The target is canine interleukin-3, a cytokine that supports blood cell development. Its site combines several helical segments with a proline-rich loop, offering nonpolar surfaces, exposed backbone and scattered charges.

Target sequence: RPFSTDLPKQYFTMINEIMEMLNKSPSPSEEPLDSNEKETLLEDTLLRPNLDVFLNASSKFHKNGLLIWNNLKEFLPLLPTPTPRGEPISIMENNWGDFQRKLKKYLEALDNFLNFKNKP

The starting design is a 91-residue minibinder that meets this site with two helices.

Starting sequence: MVNEKGLSKKENKELEILLELEELYKREIKFLQDAIFEKQQKIKEAEKEGSKEAKEEIEFLENILRNIHENLSETKGFYERAKRKREKLLS

Predicted starting complex, target first:
């Protein structure tokens, strides 16, 4: 795979570091995401609004939230320009398990978008 | 239906939406400009190092900058269109 024509390994590294942190934390909730939540988290036009929700939530929920915030904020300028249409994802107040489940799914969408955007 | 100044109830709603869009895009333009500046400073620092890792970082940052410039250009277009619609509505 050519060095400079694929998804930059730095994007993968940043996403993987967050994913590993989430996987190490206990997951008290096993509830599956409903279809509306999945659709919202995977919608490209909501990538920026959804990230804003995760960044705001990360600063309020958890000591590790600052680490997540520092890694995720780097993606903000790469995402589509926000519009006033559509509702971003909701995260249950003071619910780490809900944050964790939704962020994991969001990271799939972020990874897919960055791969598409950076294809040669 | 029409209030003073000649704007209908519908046109006043349009004005509110346009003003909100202009403010949103103005904030986004500033954010993207700041992000560009930050990445440019990181490239300057990496150029001083000259290591293999620094060269890889520069390529990554240049890719990021290309994407940010595309977003900035698009956002400026949205801003100008909203502004022109507002000016036309009030003319």
């Amino acid at each position: 795979r050519p060095f400079s024509t694929d998804l930059p390994k730095q994007y993968f590294t940043m996403i993987n570091e967050i994913m590993e942190m989430l996987n190490k934390s206990p997951s008290p909730s096993e509830e599956p995401l409903d279809s509306n939540e999945k659709e919202t988290l995977l919608e490209d036009t909501l990538l920026r609004p959804n990230l804003d929700v995760f960044l705001n939530a990360s600063s309020k929920f958890h000591k590790n939230g600052l680490l997540i915030w520092n890694n995720l904020k780097e993606f903000l300028p790469l995402l589509p320009t926000p519009t006033p249409r559509g509702e971003p994802i909701s995260i249950m107040e003071n619910n780490w398990g809900d944050f964790q489940r939704k962020l994991k799914k969001y990271l799939e969408a972020l990874d897919n978008f960055l791969n598409f955007k950076n294809k040669p | 239906m029409v209030n003073e100044k000649g704007l209908s109830k519908k046109e006043n709603k349009e004005l509110e939406i346009l003003l909100e869009l202009e403010e949103l895009y103005k904030r986004e333009i500033k954010f993207l400009q700041d992000a560009i500046f930050e990445k440019q400073q990181k490239i300057k620092e990496a150029e001083k190092e000259g290591s293999k890792e620094a060269k890889e970082e520069i390529e990554f940052l240049e890719n990021i900058l290309r994407n940010i410039h595309e977003n900035l250009s698009e956002t400026k277009g949205f801003y100008e269109r909203a502004k022109r619609k507002r000016e036309k509505l009030l003319s």

All structures and outcomes here are computed predictions, not measurements. Each variant is compared with the parent sequence, the best design so far, and its edits are kept only if it ranks higher. Residues belong to the binder unless marked as the target's.

F78N replaces a helix 2 phenylalanine resting on target Thr81. Once it is made, the binder is predicted to grip about as tightly as the parent sequence. Asn78 makes no steady contact, so the ring appears dispensable.

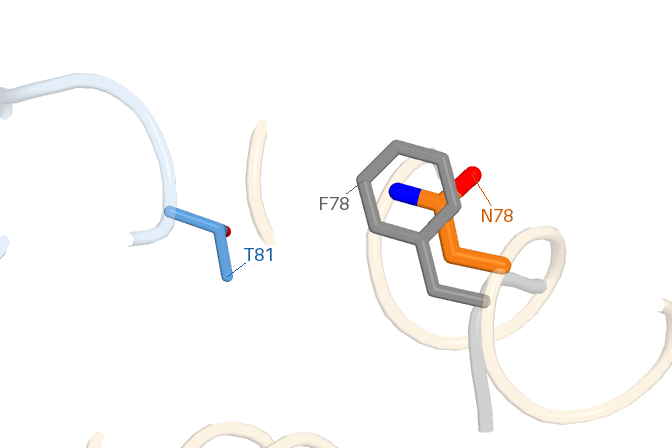
F78N beside target Thr81, with the old side chain gray, the new one orange and the target blue. Only one of the repeated predictions is pictured each time, with dashes for its possible hydrogen bonds; some don't hold up in repeat predictions, and the text doesn't count them.

E38D+I68M changes Glu38, which has no steady partner, and Ile68, which lies against target Pro77. The pair is predicted to weaken binding. Met68 still meets that proline, but Asn71 loses its hydrogen bond to the backbone of target Leu79. Flexible methionine may fit less well, though neither edit is isolated.

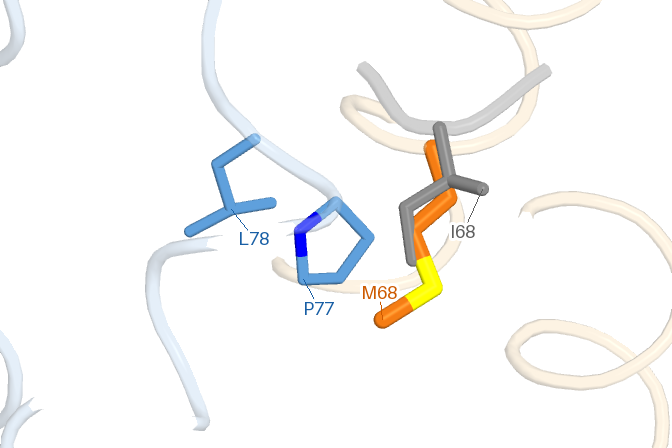
I68M with target Pro77 and Leu78.

E56M+F60W+F78W alters helix 2, where Glu56 grazes target Gln10, Phe60 covers target Gln10, Tyr11 and Met14, and Phe78 meets target Thr81. Predicted affinity roughly matches the parent's. Met56 reaches target Asp6, Leu7 and Pro8, Trp60 hydrogen-bonds to the backbone of target Lys9, and Trp78 sits free. New like-charge pairings and a lost Asn71 hydrogen bond may offset the gains.

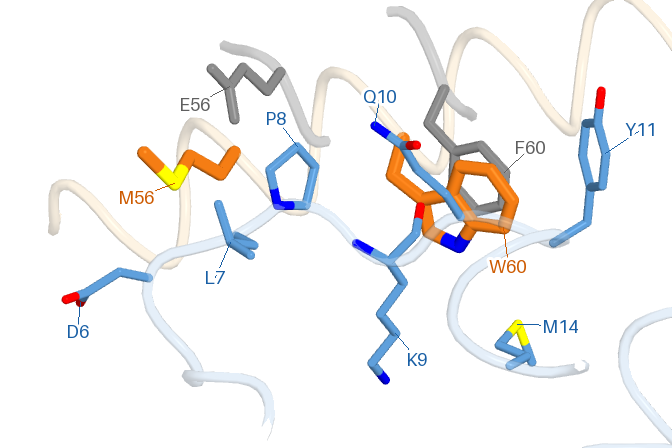
F60W and E56M with target Asp6 through Tyr11 and Met14.

L21D+L32Y+N63F replaces helix 1 leucines touching target Pro84 and Pro77, respectively, and a helix 2 asparagine hydrogen-bonded to target Tyr11. The combination greatly improves predicted affinity and becomes the parent sequence.

Both proline contacts survive, and Asp21 adds a salt bridge to target Arg85. Tyr32 hydrogen-bonds to target Arg48 and the backbone of target Leu79 and Thr81, while Phe63 nestles among target Leu7, Pro8, Tyr11 and Asn118. Tyrosine plausibly suits a surface mixing proline with polar groups, and phenylalanine a largely nonpolar patch, but the credit cannot be divided here.

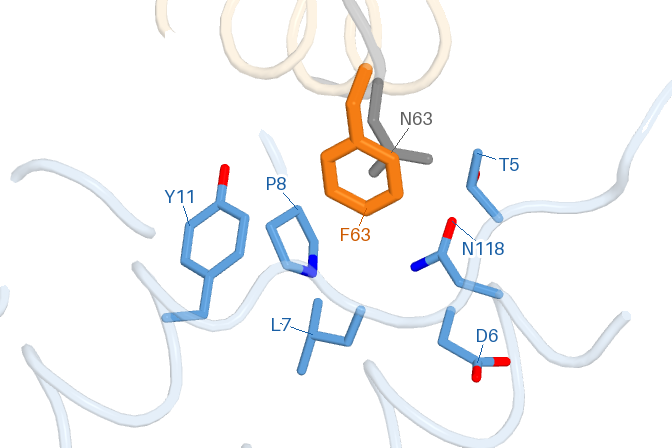
N63F with target Leu7, Pro8, Tyr11 and Asn118.

In A35H+F60L, the original alanine brushes target Pro77, and the phenylalanine lies on target Pro8, Gln10 and Tyr11. Modelled binding is judged equivalent to the parent's. His35 presses on the proline and Leu60 keeps the ring's partners, suggesting that position 60 need not be aromatic.

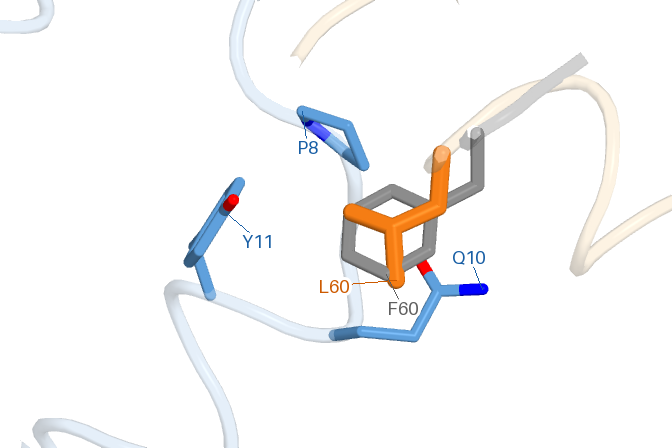
F60L with target Pro8, Gln10 and Tyr11.

I64A trims a helix 2 side chain resting on target Leu78. The result is predicted to be a slightly tighter binder and is carried forward. Ala64 only skims target Tyr11 and Leu78. Less bulk may help the helix settle, although no new contact explains the gain.

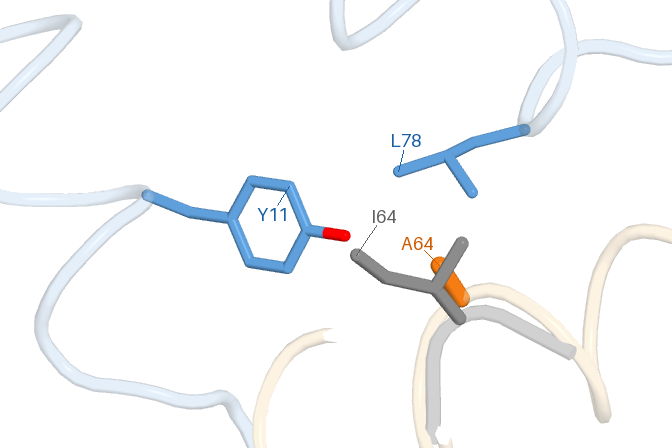
I64A with target Tyr11 and Leu78.

I17K+A64V changes that lightly touching alanine and Ile17, which just reaches target Arg85. With both made, the binder is expected to hold about as tightly as its parent. Lys17 stays marginal and Val64 regains packing against target Leu78, apparently without net benefit.

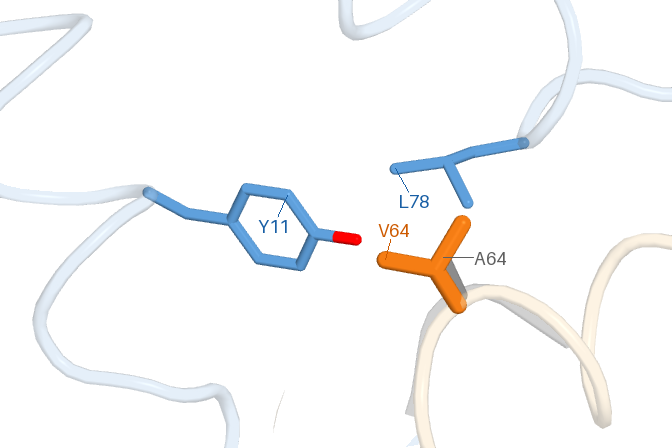
A64V with target Tyr11 and Leu78.

F31E+F60S+N67L spans both helices. Phe31 covers target Arg48, Leu76 and Pro77, and Phe60 covers target Gln10, Tyr11 and Met14. Asn67 touches target Leu78 and hydrogen-bonds to target Lys117 and Asn118. The set is predicted to leave binding essentially unchanged. Glu31 forms a salt bridge with target Arg48, Ser60 bonds to the backbone of target Gln10, and Leu67 meets target Leu78 and Lys117. These may balance the losses, which include Asp21's salt bridge.

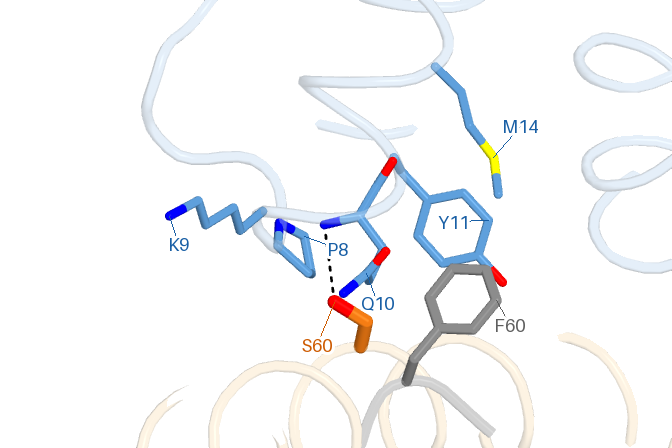
F60S with target Pro8 through Tyr11 and Met14.

F60N+A64V replaces the same Phe60 and the alanine near target Tyr11 and Leu78. Computed affinity stays near the parent's. Val64 engages both residues and Asn60 touches only target Pro8, while Asn67 loses its hydrogen bonds, perhaps an even trade.

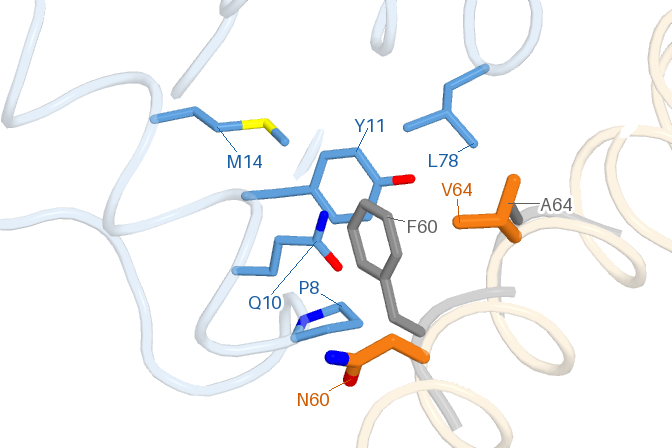
F60N and A64V with target Pro8, Gln10, Tyr11, Met14 and Leu78.

F31E+Y32L+I68M edits three residues that contact target Pro77, including the tyrosine bonded to the target's loop. It greatly weakens predicted affinity. Glu31 pairs with target Arg48 and Met68 keeps the proline, but Leu32 has no steady contact. Losing the tyrosine's hydrogen bonds is a likely cause, though I68M also appeared in an earlier, lower-ranked variant.

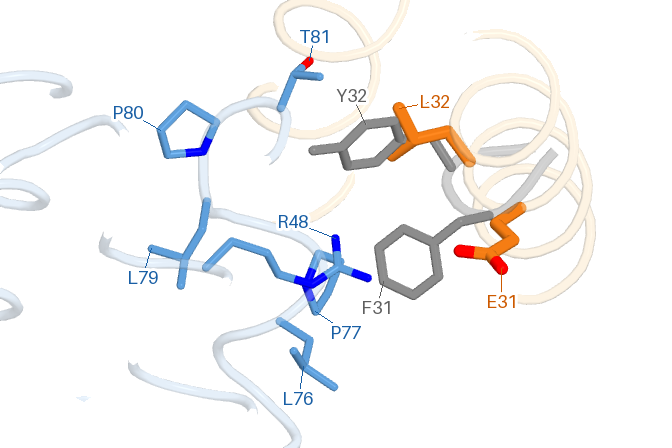
Y32L and F31E with target Arg48, Leu76, Pro77 and Leu79 through Thr81.

K5P+F60S changes a loop lysine with no steady partner and the ring over target Gln10, Tyr11 and Met14. Modelled binding is judged slightly better, and this variant becomes the parent sequence. Pro5 stays unengaged, Ser60 touches target Gln10, and Glu70 gains a salt bridge to target Lys117 as Asn67 loses its bond there. The contacts do not show which edit helps.

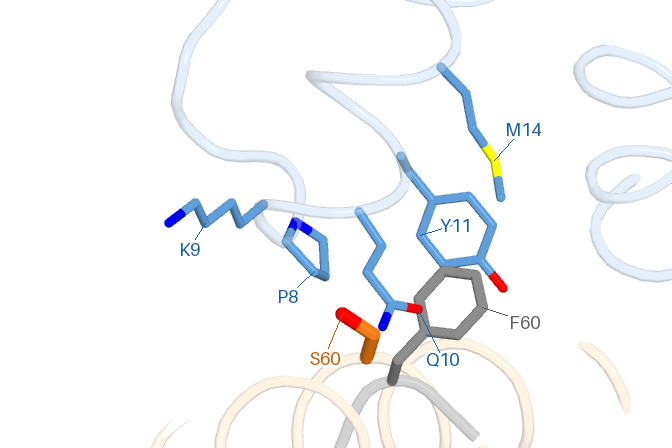
F60S with target Pro8 through Tyr11 and Met14.

In I17Q+K39R+E74W, Ile17 grazes target Arg85, Lys39 forms a salt bridge with target Glu74, and the binder's own Glu74 skims target Pro80. The result is predicted to be about as tight a binder as its parent. Gln17 leans on the arginine, Arg39 preserves the bridge, and Trp74 finds no partner, so probably little of importance changes.

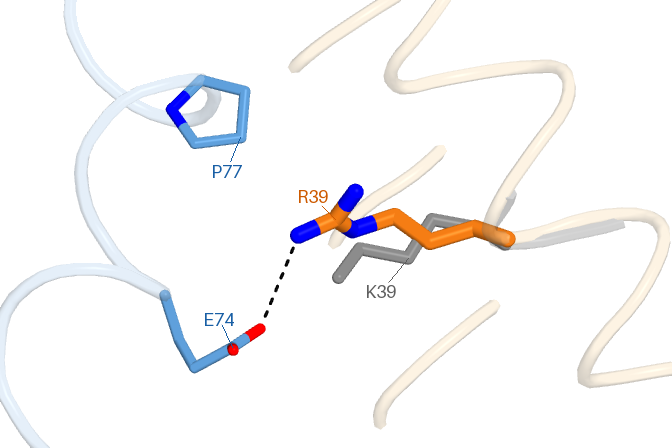
K39R with target Glu74 and Pro77.

Y32I replaces the tyrosine that sits on target Pro77 and bonds to target Arg48, Leu79 and Thr81. Once it is made, the binder is predicted to grip more loosely than its parent. Ile32 merely brushes target Thr81. This single edit isolates position 32 and suggests that a nonpolar side chain cannot replace tyrosine's reach and hydroxyl group.

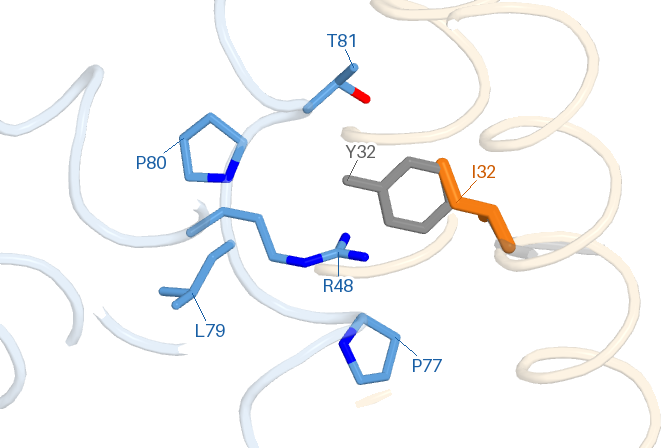
Y32I with target Arg48, Pro77 and Leu79 through Thr81.

E4Y+F31G+S73A alters two residues without steady contacts and the phenylalanine on target Arg48, Leu76 and Pro77. It is predicted to leave binding about the same. None of the new residues engages the target, so Phe31 seems less important than its contacts suggest.

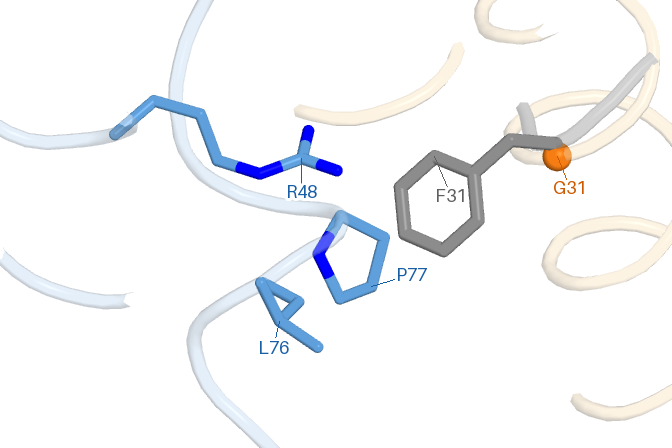
F31G with target Arg48, Leu76 and Pro77.

K39R+E45K+N67V changes the lysine paired with target Glu74, the unengaged Glu45, and the asparagine contacting target Leu78 and Asn118. Predicted affinity is level with the parent's. Arg39 keeps the salt bridge, and Val67 rests on target Leu78 and Lys117, perhaps replacing a hydrogen bond with packing.

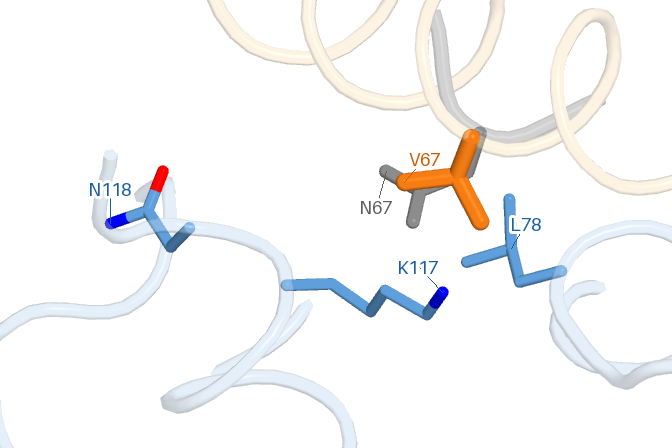
N67V with target Leu78, Lys117 and Asn118.

D21Q+E57S neutralizes Asp21, which touches target Pro84 and pairs with target Arg85, and Glu57, which lies against target Gln10. This leaves computed affinity much as it is. Gln21 only grazes the proline and Ser57 the glutamine, implying that the salt bridge is not essential.

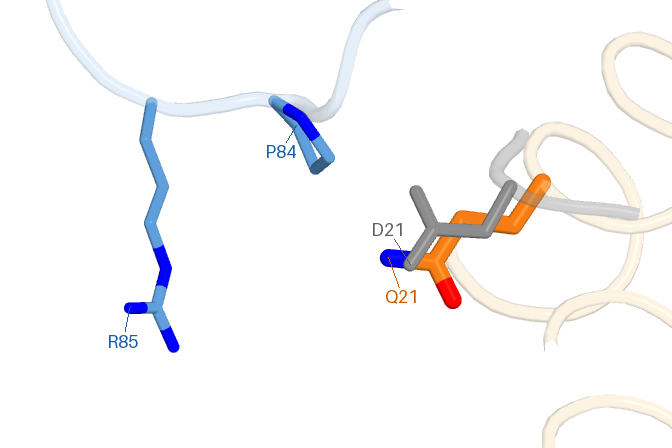
D21Q with target Pro84 and Arg85.

I17W enlarges the isoleucine that barely reaches target Arg85. Modelled binding is judged equivalent to the parent's. Trp17 lies against the arginine, but this contact may be too peripheral to matter, consistent with the lysine and glutamine variants.

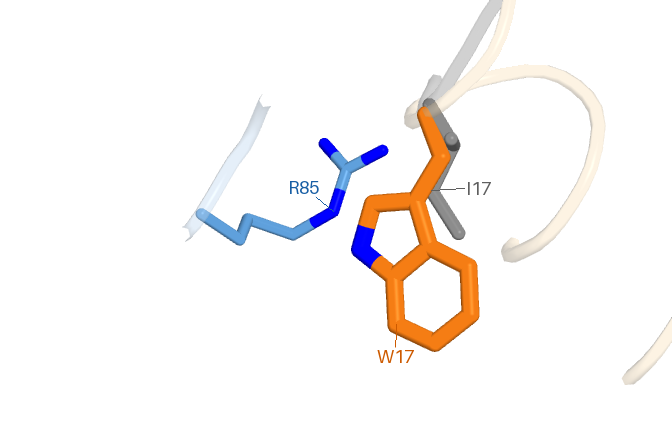
I17W with target Arg85.

The best design carries K5P+L21D+L32Y+F60S+N63F+I64A and is predicted to bind far better than the start.

Final sequence: MVNEPGLSKKENKELEILLEDEELYKREIKFYQDAIFEKQQKIKEAEKEGSKEAKEEIESLEFALRNIHENLSETKGFYERAKRKREKLLS

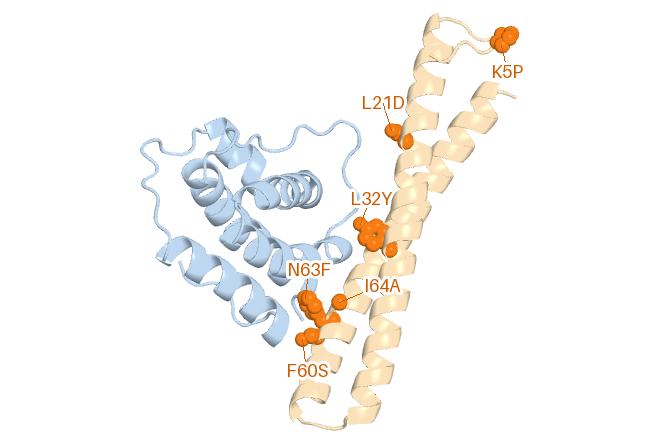
The final complex, with the target pale blue, the binder pale orange and side chains that differ from the start as orange spheres.

Against this target, the predictions most clearly favor tyrosine at binder position 32, with its ring on target Pro77 and hydrogen bonds to target Arg48 and the loop backbone. The favored design also places aromatic Phe63 against target Leu7, Pro8 and Tyr11, although that edit is never tested alone. Ile68 supplies nonpolar packing, Asn71 and Thr75 supply hydrogen bonds, and Glu28 and Lys39 complement target Arg48 and Glu74, with their individual contributions unresolved.

Small side chains suffice at positions 60 and 64, while positions 17, 21, 31, 67 and 78 appear tolerant. The predictions argue against leucine or isoleucine at 32 and, less certainly, methionine at 68, and they give no reward for tryptophan at the interface's edges.